Nanobody substitutions against peptidyl-tRNA hydrolase

The target is a peptidyl-tRNA hydrolase from a bilaterian animal, possibly a single domain of the protein. Its binding site spans helices, strands and a loop, and mixes charged and nonpolar side chains.

Target sequence: MTSLVQYVVVRGDLYHKMKWPIGAMIAQACHACTSIICLYKDDPNVLEYTADLDNMRKVVLEAKDEENLCSLAEALQQNDVDSKLWIEQPENIATCLVTKPYKKEDVQRFFKNLKLFK

The binder is a nanobody (VHH) of 124 residues, whose binding loops are called CDR1, CDR2 and CDR3.

Starting nanobody sequence: EVQVVESGGGLVQPGGSLRLSCAASGFTLSLVILSMAWYRQAPGNQHERVAIILRGGSTNYRDSVKGRFTISRDNAKNTGYLQMNSLKSEDTAVYYCATLVIDLAGSNKIRRYWGQGTQVTVSS

Residues are numbered sequentially along each chain, without an antibody numbering scheme. All structures and binding effects here are model predictions, and experiments might show something different. Each mutant is compared with the parent sequence, meaning the best design so far.

1. What happens on changing isoleucine 110 to leucine in the binder's CDR3? Result: The mutant is predicted to bind far more tightly and becomes the parent sequence. Ile110 rests against target Ala73 and hydrogen-bonds through its backbone to target Gln77, whereas Leu110 only grazes those residues and target Ser83. These lighter contacts do not explain the large gain.

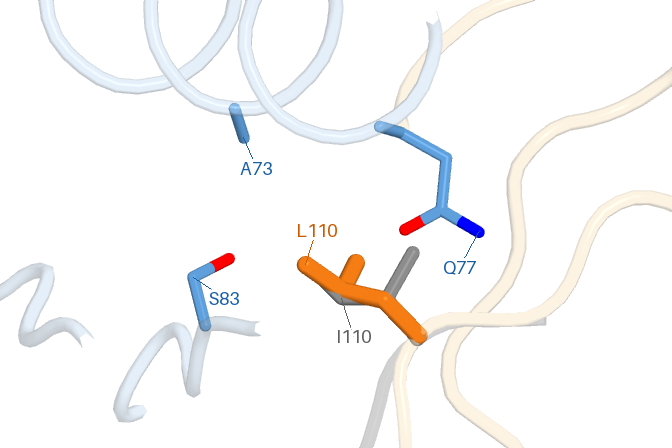
Isoleucine 110 to leucine, with the old side chain in gray, the new one in orange and target Ala73, Gln77 and Ser83 in blue. Here and below, any dashes link polar atoms that lie close in one sampled model; a bond that most other predictions lack is treated as absent in the text.

2. How does arginine 112 to threonine, also in CDR3, affect binding? Result: Predicted binding is far weaker, so arginine stays. Its salt bridge with target Glu74 gives way to a hydrogen bond from threonine, and binder Asn60 gains a hydrogen bond to target Glu67. Losing the charge pair may matter in this parent sequence, though that need not hold in other backgrounds.

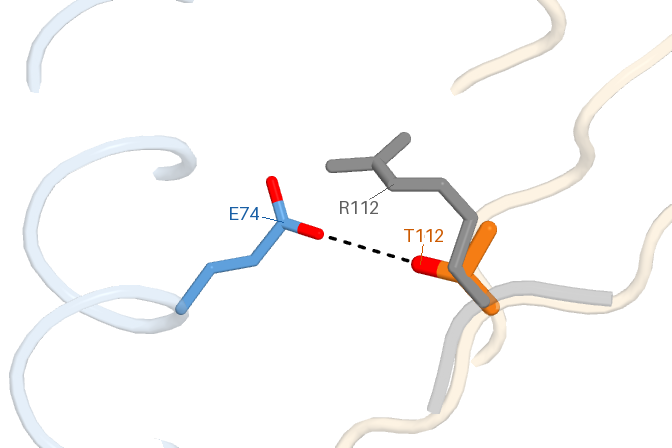
Arginine 112 to threonine, shown with target Glu74.

3. What about arginine 112 to lysine? Result: This mutant is predicted to bind more weakly and is set aside. Lysine still forms the salt bridge with target Glu74, and binder Leu34 gains contact with target Cys70. Charge alone therefore does not seem to account for the preference here, and side-chain shape may contribute.

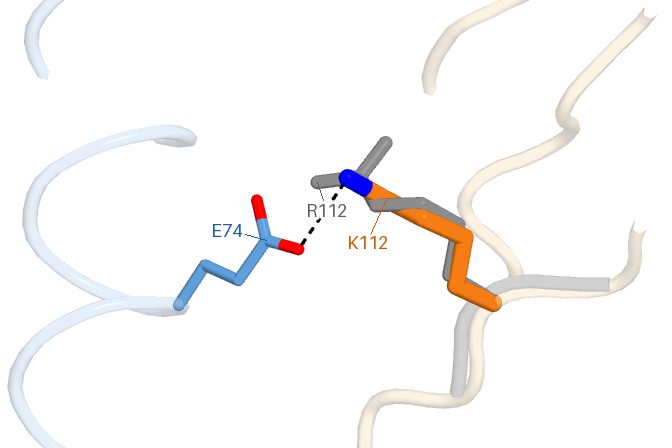
Arginine 112 to lysine, shown with target Glu74.

4. What does isoleucine 102 to phenylalanine do in CDR3? Result: The nanobody is predicted to bind far more weakly, and isoleucine is retained. Ile102 sits against Leu85 and Ile87 on a target strand, but the mutant cannot be placed on the target with confidence. This nonpolar patch may suit a branched aliphatic side chain while leaving too little room for a rigid ring.

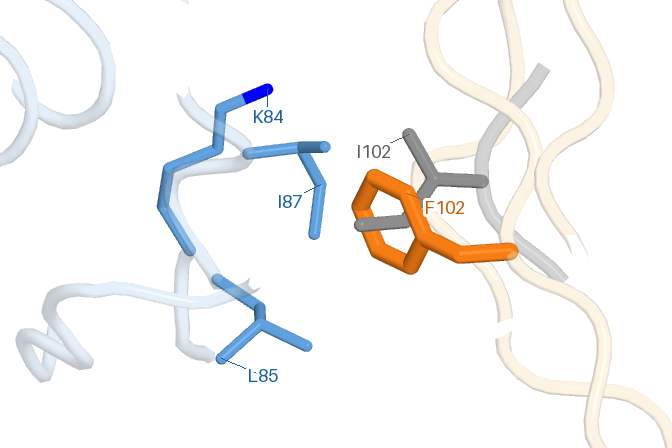
Isoleucine 102 to phenylalanine, with target Lys84, Leu85 and Ile87.

5. How does the CDR3 substitution serine 107 to phenylalanine fare? Result: Much weaker binding is predicted, and the parent sequence stands. Serine only brushes target Leu39, while phenylalanine presses against target Leu39 and Tyr40. The added contact does not explain the loss, although accommodating the ring might strain the loop.

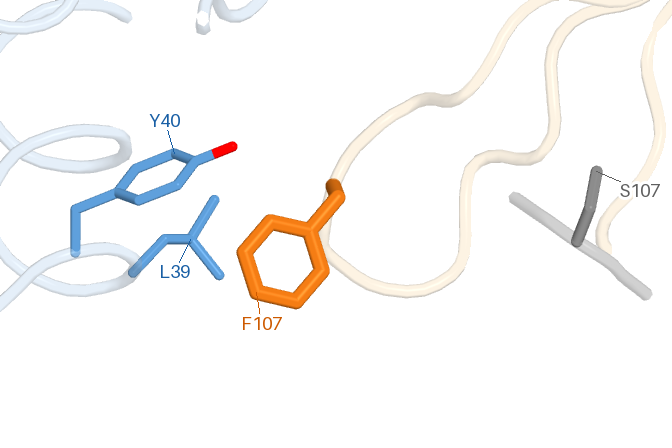
Serine 107 to phenylalanine, with target Leu39 and Tyr40.

6. In CDR2, what follows from changing leucine 54 to arginine? Result: The mutant is predicted to bind far more weakly and is dropped. Leu54 lies against Glu67 and Ser71 on a target helix, and the arginine version has no reliable modelled arrangement. Despite the acidic residues nearby, this position may need nonpolar packing more than a positive charge.

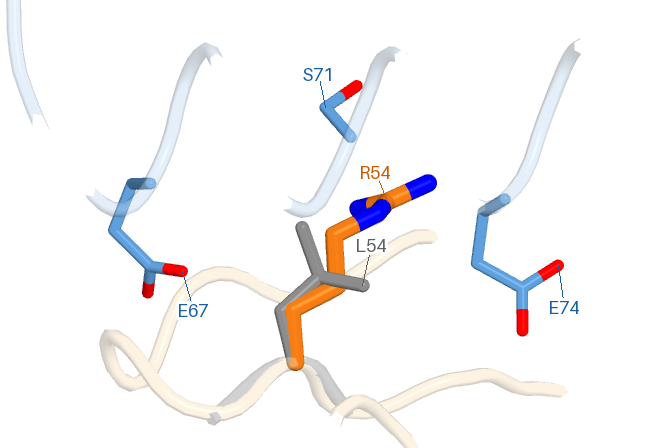
Leucine 54 to arginine, with target Glu67, Ser71 and Glu74.

7. What is the effect of arginine 111 to threonine in CDR3? Result: Predicted binding is probably weaker, so the substitution is not kept. Arginine makes glancing contact with target Gln77, and threonine has no consistent partner. Elsewhere, binder Leu34 meets target Cys70 and binder Asn60 gains a hydrogen bond to target Glu67. The contacts offer no clear reason for a loss.

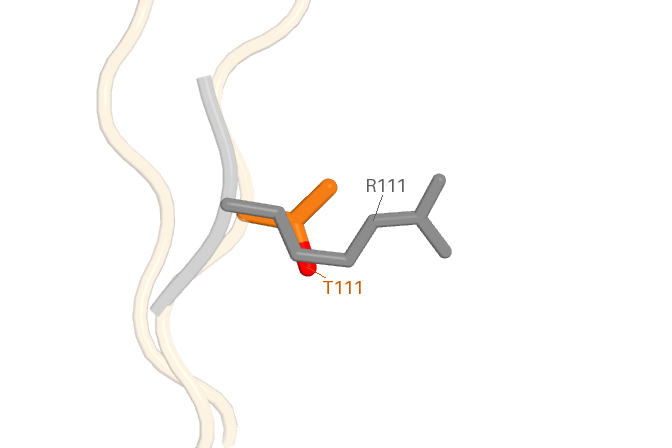
Arginine 111 to threonine, with no target residue near enough to be drawn.

8. What comes of changing glycine 56 to histidine in CDR2? Result: The mutant is predicted to bind about as tightly as the parent sequence, which keeps glycine. In this parent, the Gly56 backbone hydrogen-bonds to target Glu67. Histidine instead bonds to the backbone of target Glu91 and leans on that residue and target Ile93, while binder Asn108 loses its hydrogen bond to target Lys84. The gains and losses plausibly cancel.

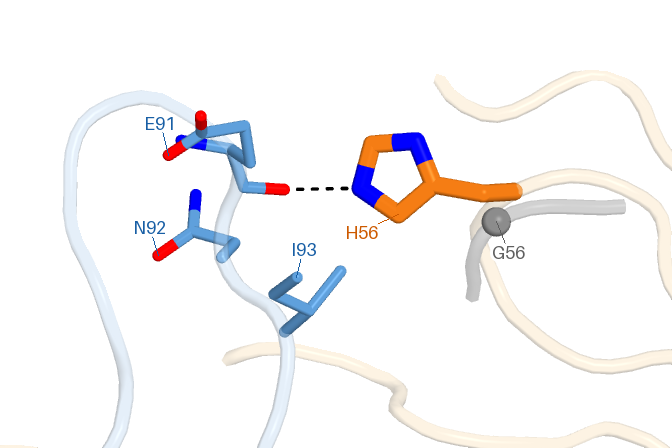
Glycine 56 to histidine, with target Glu91, Asn92 and Ile93.

9. How does the binder respond to arginine 55 to serine in CDR2? Result: It is predicted to bind more tightly, and Ser55 joins Leu110 in the parent sequence. Arginine forms a salt bridge with target Glu66, touches target Cys70 and hydrogen-bonds to the backbone of target Asn92. Serine keeps that backbone bond and engages Glu66 with a hydrogen bond. Binder Leu34 now reaches Cys70, and the backbone of binder Gly56 bonds to Glu66. The smaller side chain may let the loop settle more comfortably against the helix.

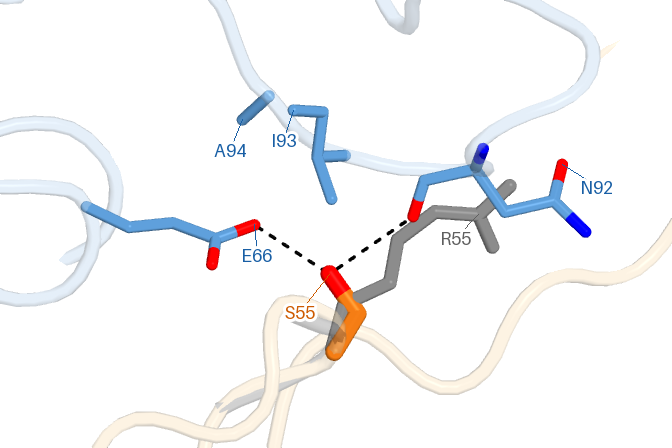
Arginine 55 to serine, with target Glu66, Asn92, Ile93 and Ala94.

10. What does asparagine 108 to glutamine do in CDR3? Result: Predicted binding is essentially unchanged, and asparagine stays. Asn108 lies against target Lys84, and the longer glutamine keeps that contact while adding a hydrogen bond to it. Such a bond may bring little net benefit if it merely replaces bonds to water.

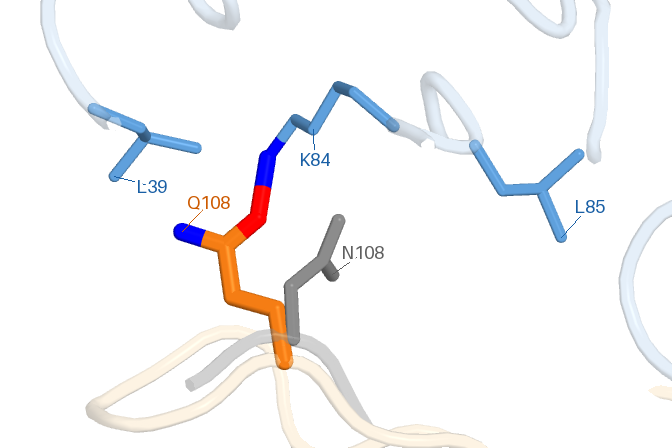
Asparagine 108 to glutamine, with target Leu39, Lys84 and Leu85.

11. What happens with leucine 110 to glycine in CDR3? Result: The mutant is predicted to bind far more weakly, so leucine remains. In the current parent sequence, Leu110 nestles against target Ala73 and Glu74, and its backbone hydrogen-bonds to target Gln77. With glycine, the binder's placement becomes uncertain. Removing the side chain likely costs packing against the helix and makes the loop more flexible.

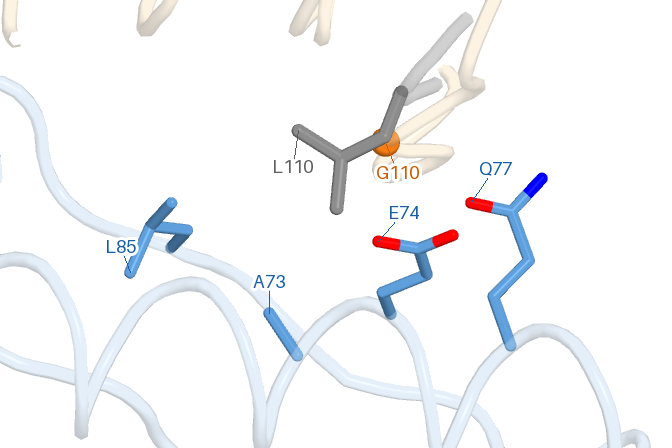
Leucine 110 to glycine, with target Ala73, Glu74, Gln77 and Leu85.

12. How does arginine 112 to histidine in CDR3 compare? Result: About the same binding is predicted, and the parent sequence is kept. Histidine replaces the salt bridge to target Glu74 with a hydrogen bond and close packing against the same residue. Together these may make up for the charge pair.

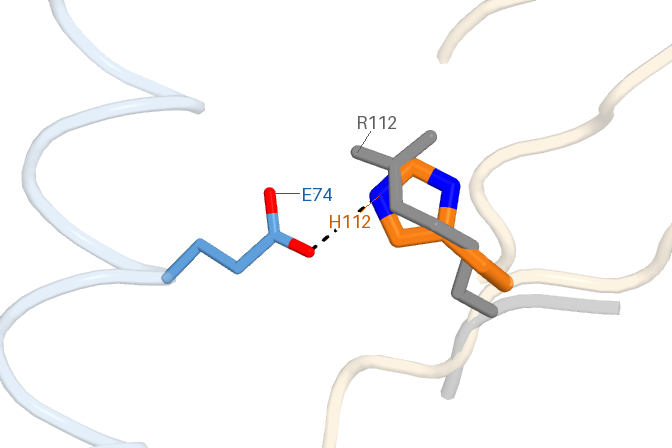
Arginine 112 to histidine, shown with target Glu74.

13. What is the effect of leucine 54 to methionine in CDR2? Result: This mutant is predicted to bind more tightly and becomes the parent sequence. Leucine here contacts target Glu66 and Glu67. Methionine keeps those contacts and extends to target Cys70, while binder Ile52 gains contact with Glu67. A longer, unbranched side chain probably follows the helix surface more closely while staying nonpolar.

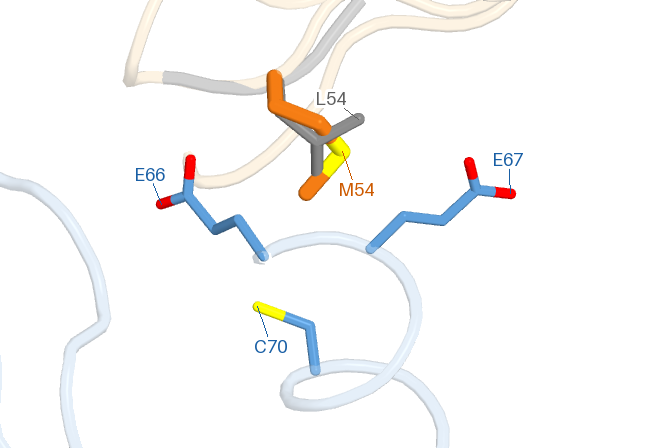
Leucine 54 to methionine, with target Glu66, Glu67 and Cys70.

14. What about asparagine 60 to serine, also in CDR2? Result: Predicted binding stays about level, and the substitution is not carried forward. Asparagine hydrogen-bonds to target Glu67, which the shorter serine hardly reaches. That bond appears to contribute little.

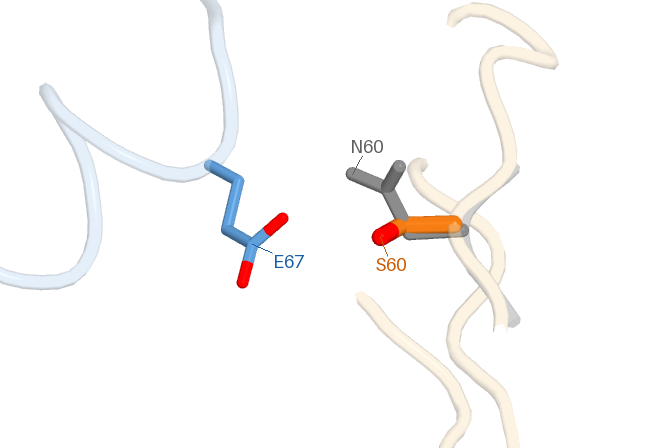
Asparagine 60 to serine, shown with target Glu67.

15. With Met54 in the binder, how does asparagine 108 to glutamine fare? Result: The mutant is again predicted to bind about as tightly, and asparagine is retained. Both side chains touch target Lys84 and hydrogen-bond to it, but only asparagine also bonds to the backbone of target Leu85. This CDR3 position seems to accept either amide.

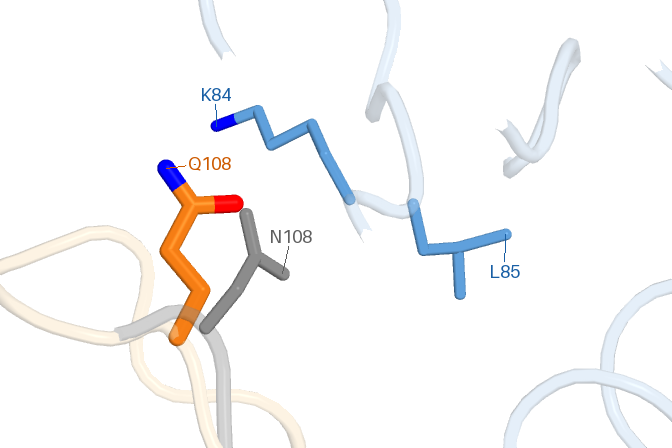
Asparagine 108 to glutamine, with target Lys84 and Leu85.

16. What follows from glycine 56 to glutamate in CDR2? Result: Weaker binding is predicted, so glycine stays. Glutamate preserves the backbone hydrogen bond to target Glu66, rests against that residue and adds a salt bridge with target Arg11. It also brings a negative charge close to target Asp13 and Glu66. Since the bulky histidine is tolerated in an earlier parent sequence, repulsion is a likelier cause than size.

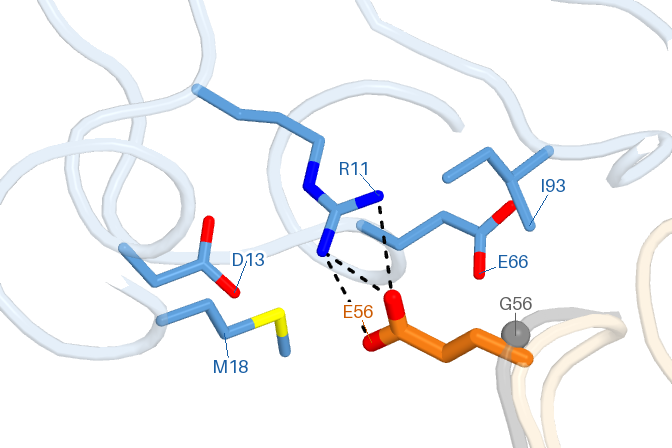
Glycine 56 to glutamate, with target Arg11, Asp13, Met18, Glu66 and Ile93.

17. What does arginine 112 to threonine do in a binder carrying Ser55 and Met54? Result: Predicted binding is about the same, and arginine is kept. The salt bridge with target Glu74 shrinks to a faint contact, and binder Ile52 loses its contact with target Glu67. The local contacts do not explain why this substitution costs so much more in mutant 2. Perhaps the altered CDR2 makes the binder less dependent on position 112.

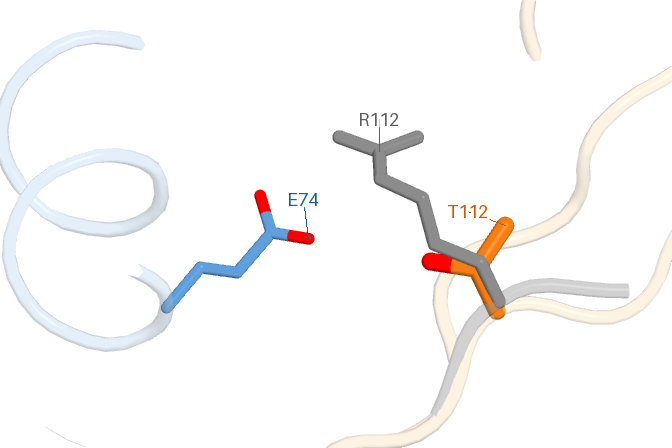
Arginine 112 to threonine, shown with target Glu74.

The best design overall combines isoleucine 110 to leucine, arginine 55 to serine and leucine 54 to methionine. It is predicted to bind far more tightly than the starting nanobody, and its interface is modelled with confidence.

Final nanobody sequence: EVQVVESGGGLVQPGGSLRLSCAASGFTLSLVILSMAWYRQAPGNQHERVAIIMSGGSTNYRDSVKGRFTISRDNAKNTGYLQMNSLKSEDTAVYYCATLVIDLAGSNKLRRYWGQGTQVTVSS

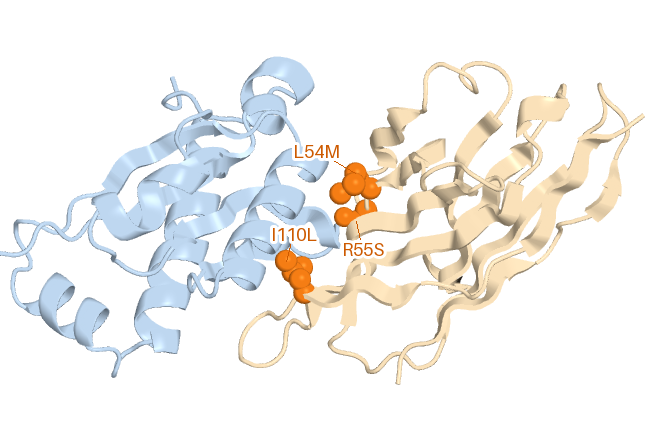
The whole final complex, with the target in pale blue, the binder in pale orange and the side chains that differ from the start as orange spheres.

What does this target want from a binder? The predictions favor well-fitting nonpolar side chains along the target helix that carries Glu66 through Gln77. Methionine does best of those tried at binder position 54, reaching target Cys70, and leucine does best at position 110, beside target Ala73 and Glu74. On the target strand, Leu85 and Ile87 are met by binder Ile102, which is strongly preferred to phenylalanine. Binder Val32, Leu34, Ile52, Leu100 and Leu104 add packing, and framework Arg49 pairs with target Glu67, though no mutant tests these positions.

Among the polar positions of the binder, the predictions favor a small hydrogen-bonding serine at 55, facing target Glu66 and Asn92. Arginine is the most dependable choice at 112, opposite target Glu74, although histidine and threonine each match it in a later parent sequence. There is latitude for histidine at 56, serine at 60 and glutamine at 108.

The predictions disfavor phenylalanine at binder position 102 or 107, arginine at 54, glycine at 110, glutamate at 56, lysine at 112 and probably threonine at 111. Although the target helix is rich in glutamate, side-chain fit appears to count for more than positive charge alone.